Interviewer: What is the target, and where does the binder sit on it?

Designer: It is a bacterial SCP2 domain-containing protein. The site is a largely helical surface rich in methionine and other nonpolar residues, with a loop, a strand and several charged side chains alongside.

Interviewer: The target sequence is: MPLTIGEVFDQLPGRLRPEAADGLERTLQWQLTDLDPGVWAVEIKDGVARLIPGGVEEPDTTFTTTSEIWLAIAEGQQDAMKAFMAGKMKVEGDMTLALRVPELFDTEA

The starting design, a 77-residue minibinder with three helices, is: MKIVQDIQNEIYEKFKDELEELEEKAKKGDEEAKRKLIELYIKMAVFAAKQIIKKAKENGLDLEKAKKWAKAFLKID

Predicted starting complex, target first:
């Protein structure tokens, strides 16, 4: 069964690989343009990730896309770099952090 | 910094017409279009890598970080 958006975000903090997040204090944000509310953030601090429904004011990296694209990326069916190049996902802020997301989270993407 | 958005916009503007055409044909089952899409994404990745390095040099940015970005695009497939 495919996950819902809520389930994806609820599971995301638990997928953090603590060893990959050693010393990292950063906040990632997702903005899904086809949903309202459509914003979630994940704060990484002290090797732990915490979900912040509604987002934060100054995230370090923001991903903006649709729920369809994000679900496909989260389930490993859409390559995130190809989505970026095709204009299907916007990335703002710290690009180095954005590139680390596949290492930070144990996901099927 | 808006360099990331500038790079994305340049990729899109350079390749959007061909990308849209091939995607439409591939949805209709055109197998040649599906193969050409693979080739197009490779071209887009090479272009992105070049633009990342160019923008980093033009803006005096950390070239080692830029090279890491560029390598990420070149490892697509």
């Amino acid at each position: 069964m495919p996950l819902t958006i809520g389930e994806v975000f609820d599971q995301l903090p638990g997928r953090l690989r603590p060893e990959a997040a050693d010393g990292l204090e950063r906040t990632l944000q997702w903005q899904l343009t086809d949903l309202d509310p459509g914003v979630w953030a994940v704060e990484i601090k002290d090797g732990v990730a915490r979900l912040i429904p509604g987002g934060v004011e100054e995230p370090d990296t923001t991903f903006t896309t649709t729920s369809e694209i994000w679900l496909a990326i989260a389930e490993g069916q859409q390559d995130a770099m190809k989505a970026f190049m095709a204009g299907k996902m916007k990335v703002e802020g710290d690009m180095t952090l954005a590139l680390r997301v596949p290492e930070l989270f144990d996901t099927e993407a | 910094m808006k360099i990331v958005q500038d790079i994305q916009n340049e990729i899109y503007e350079k390749f959007k017409d061909e990308l849209e055409e091939l995607e439409e044909k591939a949805k209709k089952g055109d197998e040649e279009a599906k193969r050409k899409l693979i080739e197009l994404y490779i071209k887009m990745a090479v272009f992105a890598a070049k633009q990342i390095i160019k923008k980093a040099k033009e803006n005096g940015l950390d070239l080692e970080k830029a090279k890491k970005w560029a390598k990420a695009f070149l490892k697509i497939d």

How are its variants judged?

Designer: Structures and outcomes alike are computed, not measured, with each edit's effect inferred from how a model rates the predicted interface. Each round edits the best design so far and is compared with it.

Interviewer: The first round is A45W. What does the alanine touch?

Designer: A45, on the binder's second helix, rests against the target's M85. With tryptophan, predicted affinity decreases sharply, and the binder has no reliable placement. The large ring probably cannot fit where a methyl group does.

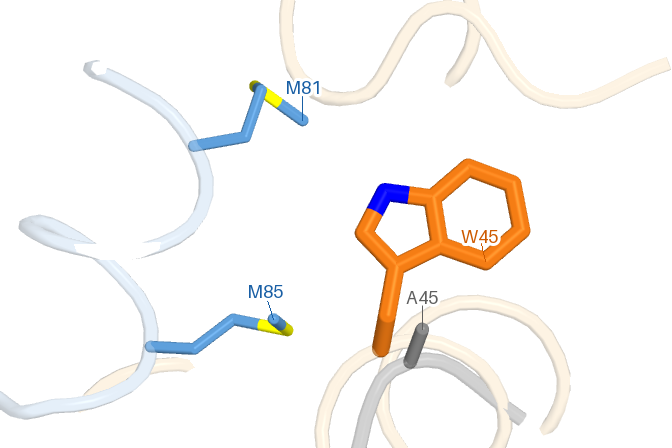
A45W overlaid on the earlier pose, with the old side chain gray, the new one orange, and target M81 and M85 blue. Dashes in these pictures mark polar contacts in a single prediction; a bond that most other predictions lack is treated as absent in the text.

Interviewer: What about I76Y, on the third helix?

Designer: The isoleucine contacts target M81, K82 and M85. Predicted affinity is about the same, so I76 stays. Tyrosine lies against target D79, K82 and M85 and hydrogen-bonds to D79, which may offset losing M81.

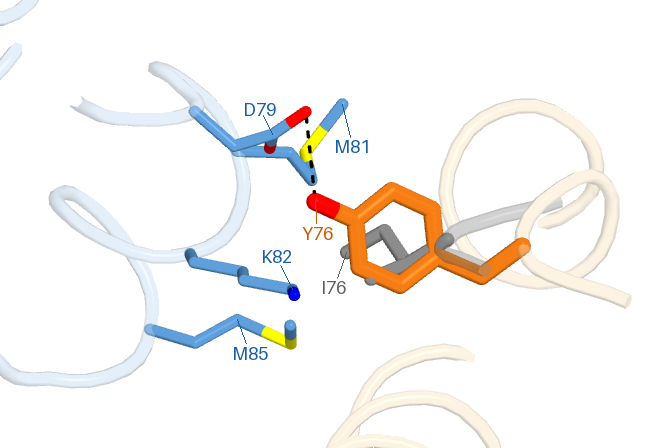
I76Y with target D79, M81, K82 and M85.

Interviewer: And F73E, on the same helix?

Designer: F73 nestles among the target's M81, F84 and M85. Glutamate is predicted to impair binding severely, and no dependable complex emerges. Burying a charge among those nonpolar side chains is likely to be costly.

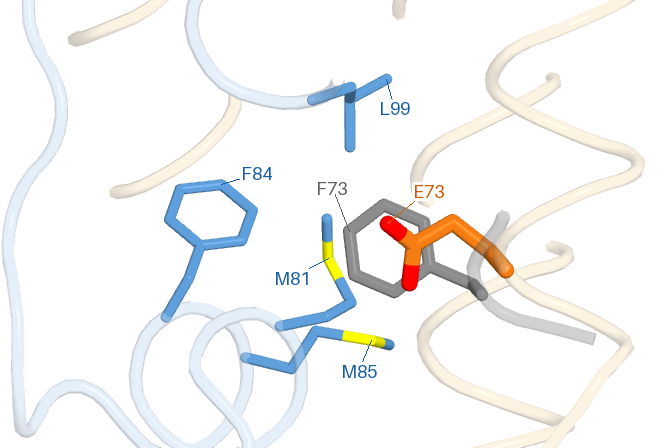
F73E with target M81, F84, M85 and L99.

Interviewer: What does M1S do at the binder's N-terminus?

Designer: The methionine has no consistent contact with the target. With serine, predicted affinity increases, and M1S is carried forward. The serine only grazes target E92 and G93, so the contacts do not explain the gain.

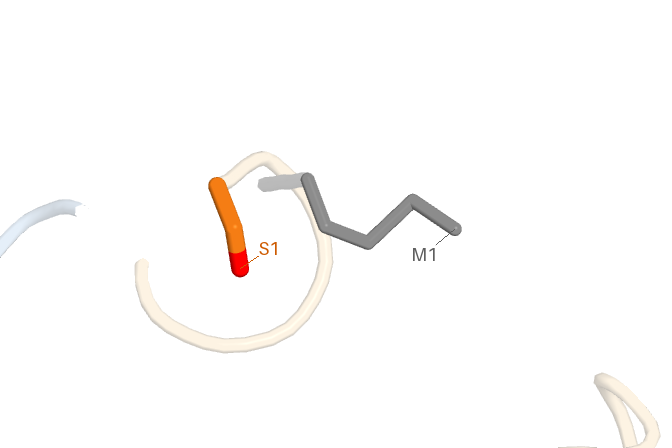
M1S, with the old binder overlaid on the new pose and no target residue near enough to draw.

Interviewer: How does E23L fare?

Designer: E23, on the first helix, forms a salt bridge with target K88. Predicted affinity is far lower with leucine, and the binder's position becomes uncertain. Leucine cannot pair with lysine's positive charge, which is the likely cause.

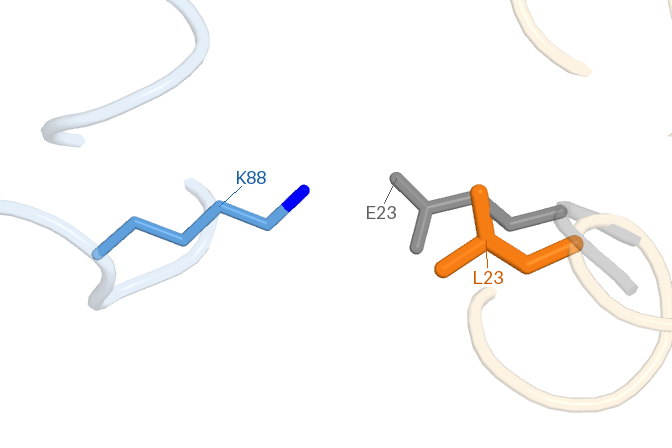
E23L overlaid on the earlier pose, beside target K88.

Interviewer: Next is K65L, on the third helix.

Designer: K65 has no regular partner on the target. Predicted affinity is essentially unchanged, and the edit is set aside. Leucine reaches target T96, but that contact apparently adds little here.

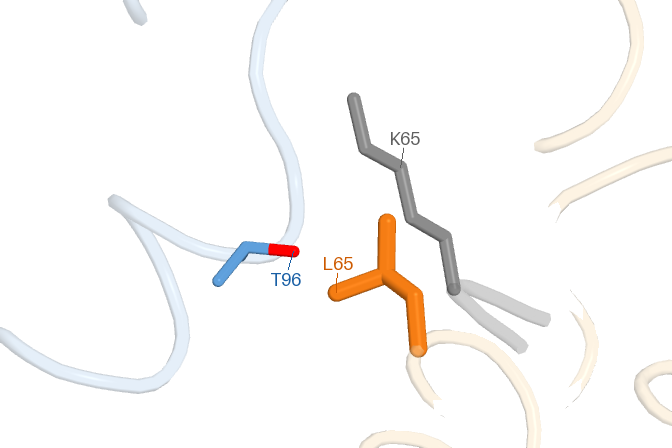
K65L beside target T96.

Interviewer: What happens with Q8F?

Designer: Q8, on the first helix, hydrogen-bonds to the target's backbone at F84 and M89, and also leans on F84. Predicted affinity decreases steeply, with no trustworthy pose. Phenylalanine cannot make those hydrogen bonds, which may be what holds the helix in register.

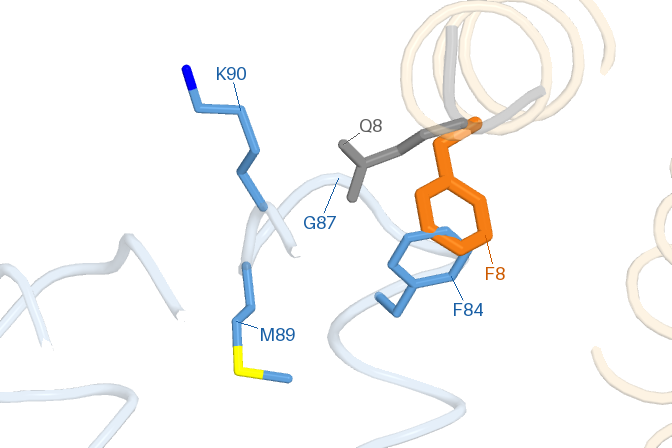
Q8F overlaid on the earlier pose, with target F84, G87, M89 and K90.

Interviewer: And Q8Y, which puts a ring bearing a hydroxyl in place of that backbone-bonding glutamine?

Designer: Predicted affinity is again far lower, and the placement is unresolved. Tyrosine can hydrogen-bond, but its hydroxyl sits at the end of a rigid ring and probably cannot mimic the amide's geometry.

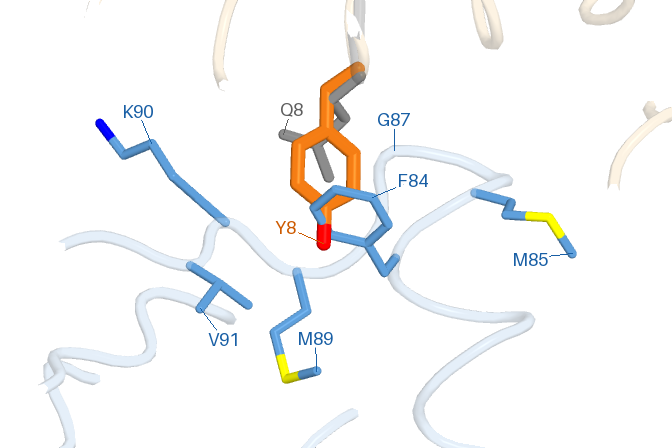
Q8Y overlaid on the earlier pose, with target F84, M85, G87, M89, K90 and V91.

Interviewer: E23A shortens the side chain that pairs with target K88. What follows?

Designer: It is predicted to impair binding greatly, leaving no well-defined complex. Small alanine fares like the larger leucine, which suggests that the missing charge matters more than the replacement's size.

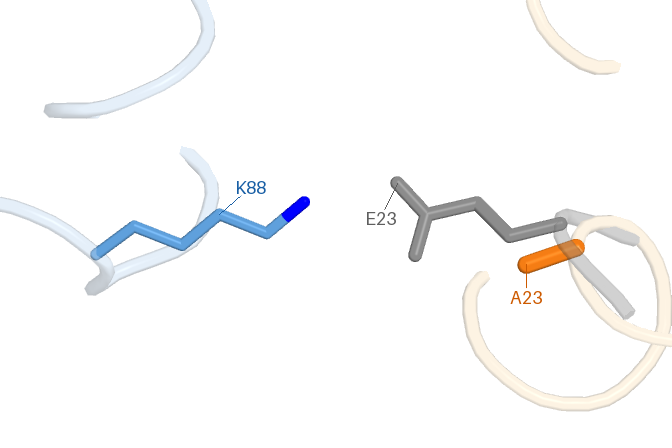
E23A overlaid on the earlier pose, beside target K88.

Interviewer: What about W69Y, one aromatic for another?

Designer: W69, on the third helix, covers target M95 and L99. Predicted affinity holds about level, so tryptophan stays. Tyrosine keeps both contacts and adds target T96, hydrogen-bonding to its side chain and backbone. Those bonds may compensate for the smaller ring.

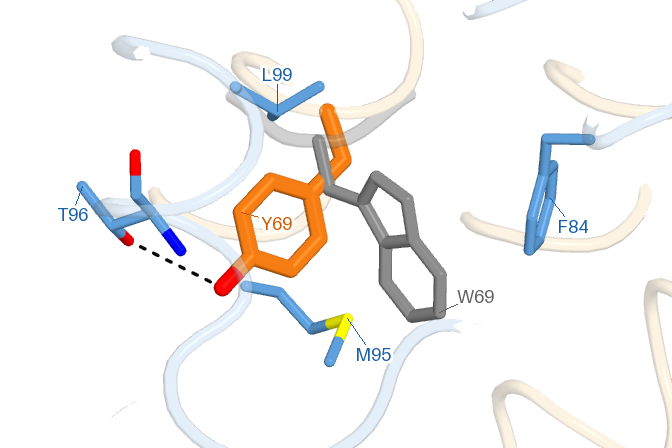
W69Y with target F84, M95, T96 and L99.

Interviewer: How does Y12Q compare?

Designer: Y12, on the first helix, sits against target A86. Predicted affinity is higher with glutamine, and Y12Q joins M1S in the best design so far. Q12 hydrogen-bonds to the backbone of target M85, while the binder's Q5 loses contact with target K90. A flexible amide seems to suit this accessible backbone better than a ring does.

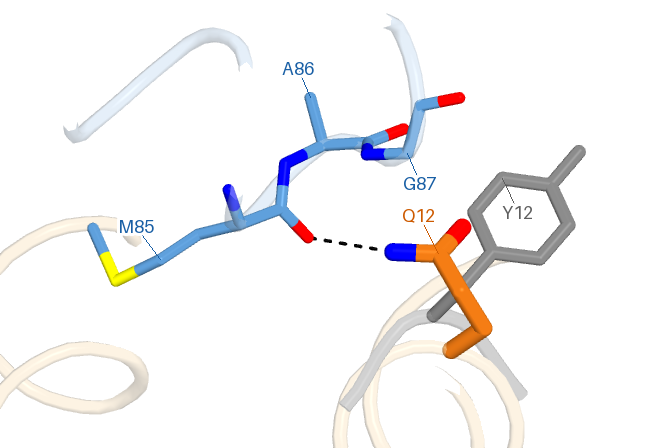
Y12Q with target M85, A86 and G87.

Interviewer: The next round combines two edits, Q8M/I76A.

Designer: Here Q8 bonds to the backbone of target F84 and M89 and touches F84 and G87, while I76 meets target M81, K82 and M85. Predicted affinity decreases, and neither edit is kept. M8 retains only its packing against F84, and A76 only M81. The binder's S1 gains target M95, but A72 loses target L99 and F73 loses target F84. The missing hydrogen bonds are a plausible cause, though the pair isolates neither edit.

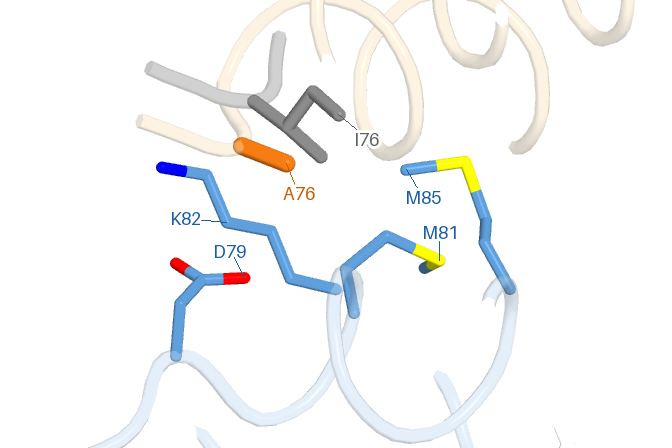
I76A with target D79, M81, K82 and M85.

Interviewer: And I76S alone, replacing that same neighbor of target M81, K82 and M85?

Designer: Predicted affinity hardly moves, so the edit is not adopted. Serine touches only M81, and the binder's Q8 loses contact with target G87. The isoleucine's broader packing appears dispensable.

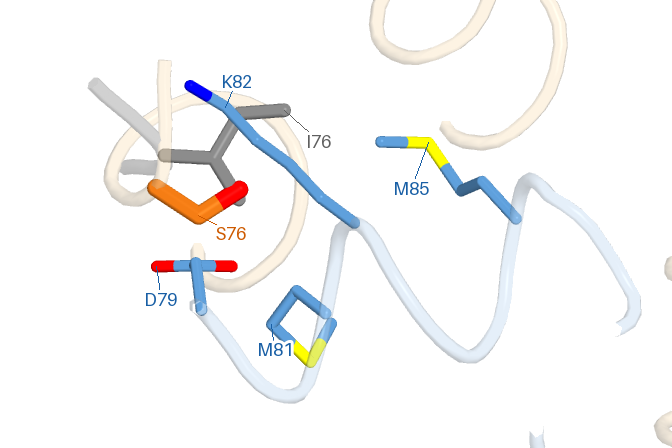
I76S with target D79, M81, K82 and M85.

Interviewer: What does A45L do, where alanine faces target M85?

Designer: Predicted affinity is much lower. Leucine touches both M81 and M85 of the target, and the third helix's contacts shift: W69 trades target L99 for packing and a hydrogen bond with T96, F73 gains target M95, and I76 loses target K82. Together with A45W, this suggests that extra bulk disturbs a close fit, even when it adds contacts.

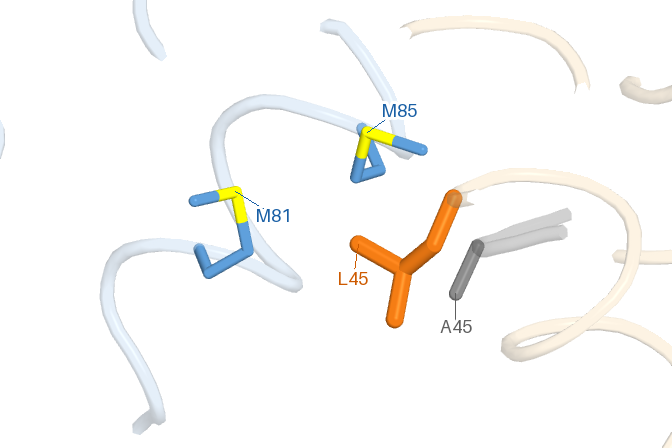
A45L with target M81 and M85.

Interviewer: Next is Y41R, also on the second helix.

Designer: Y41 lies along target K82. Arginine is predicted to impair binding heavily, and no convincing arrangement is found. A positive charge beside that lysine may be repelled.

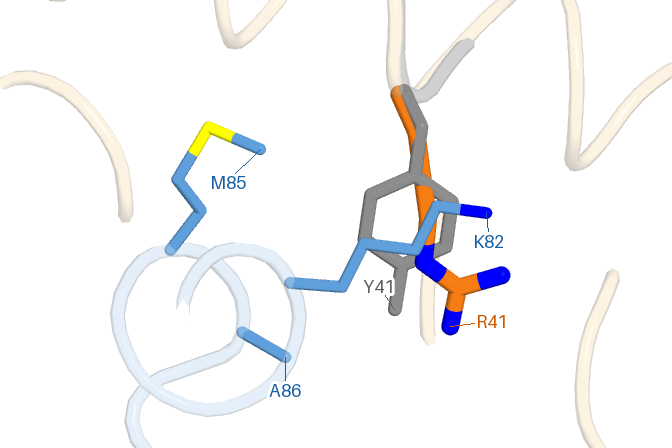
Y41R overlaid on the earlier pose, with target K82, M85 and A86.

Interviewer: What comes of K65L/I76S?

Designer: At this stage K65 just brushes target T96, and I76 contacts target M81, K82 and M85. Predicted affinity increases greatly, and both edits are carried forward. L65 settles against target M95, while S76 keeps only M81. The binder's W69 gains target M81 and F84, Y41 gains target A86, and A72 loses target L99.

Interviewer: How does that square with the single edits?

Designer: Each made little difference alone, although K65L was assessed before Y12Q was present. Perhaps a small residue at 76 and a nonpolar one at 65 let the third helix seat more snugly. The credit goes to the combination in this background.

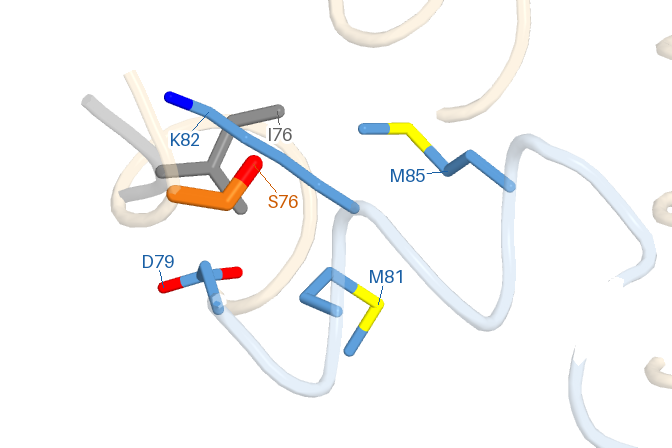
I76S, from K65L/I76S, with target D79, M81, K82 and M85.

Interviewer: How about V4F/S76Y?

Designer: V4, on the first helix, touches target F84 and M95, and S76 touches target M81. Predicted affinity is lower, so both edits are dropped. F4 keeps the valine's partners, while Y76 finds no lasting one. The binder's Y41, L65 and W69 lose target A86, M95 and M81 respectively, though W69 gains a hydrogen bond to target T96 and A72 regains target L99. Added bulk may unsettle the fit, but either edit could be responsible.

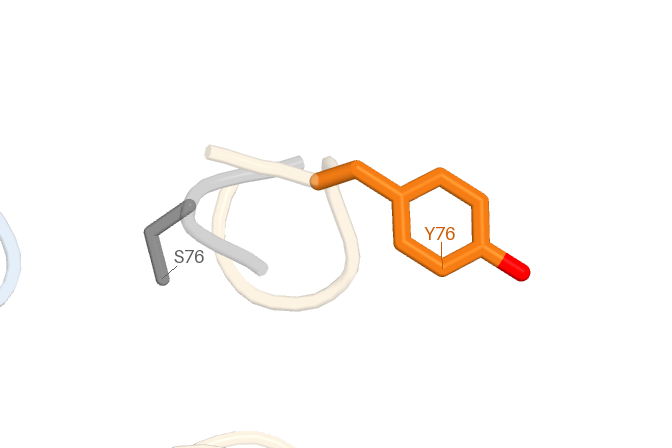
S76Y, with the old binder overlaid on the new pose and no target residue near enough to draw.

Interviewer: What about E23Y, at the salt bridge to target K88?

Designer: Predicted affinity decreases drastically, and the binder cannot be placed with any certainty. As with leucine and alanine, the likely reason is the lost charge, which a neutral hydroxyl does not replace.

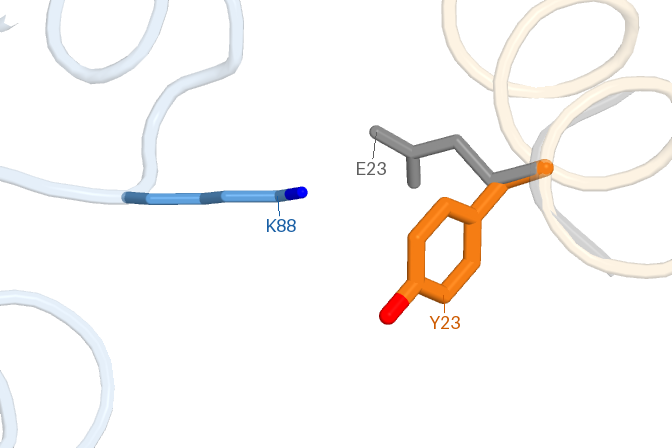
E23Y overlaid on the earlier pose, beside target K88.

Interviewer: And Y41Q/K68M?

Designer: Y41 contacts target K82 and A86, while K68, on the third helix, skims target T96 and L99. Predicted affinity is about the same, and the pair is not retained. Q41 keeps only K82, and M68 makes fuller contact with T96 and L99. A loss and a gain may cancel, or both edits may matter little.

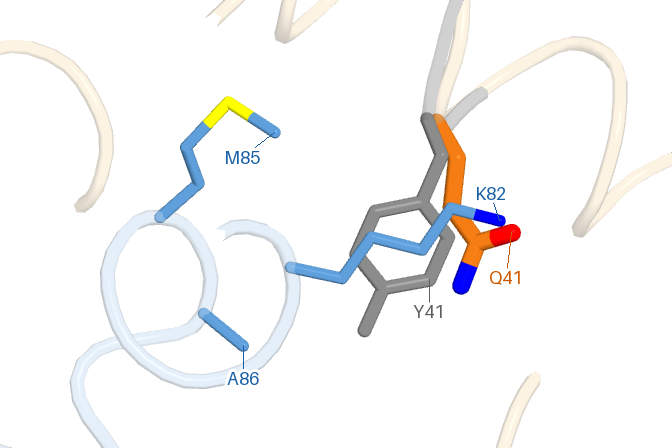
Y41Q with target K82, M85 and A86.

Interviewer: Which design ranks highest overall?

Designer: The one carrying M1S/Y12Q/K65L/I76S. Its interface is confidently modelled, and its predicted affinity is far higher than the starting design's. Its sequence is: SKIVQDIQNEIQEKFKDELEELEEKAKKGDEEAKRKLIELYIKMAVFAAKQIIKKAKENGLDLELAKKWAKAFLKSD

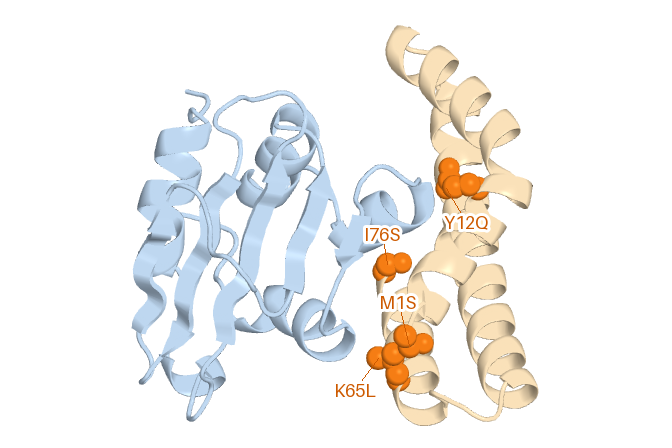
The whole final complex, with the target pale blue, the binder pale orange, and side chains that differ from the start as orange spheres.

Interviewer: So what does this target want from a binder?

Designer: The predictions favor a close-fitting nonpolar face over the target's M81, F84, M85, M95 and L99. The binder's F73 and W69 supply the aromatic center, with tyrosine tolerated at 69. Its I11, M44 and small A45 surround target M85, while V4 and L65 meet target M95.

They also favor well-placed polar groups on the first helix: glutamines at 8 and 12 to bond with the target's backbone, and glutamate at 23 to pair with target K88. Opposite target K82, position 41 suits a neutral residue such as tyrosine. Serine is favored at 76 in company with L65, and at position 1 for reasons the contacts leave unclear.

The changes to avoid, by these predictions, are bulk at 45, a negative charge at 73, a positive charge at 41, aromatic rings in place of the amide at 8, and loss of the charge at 23.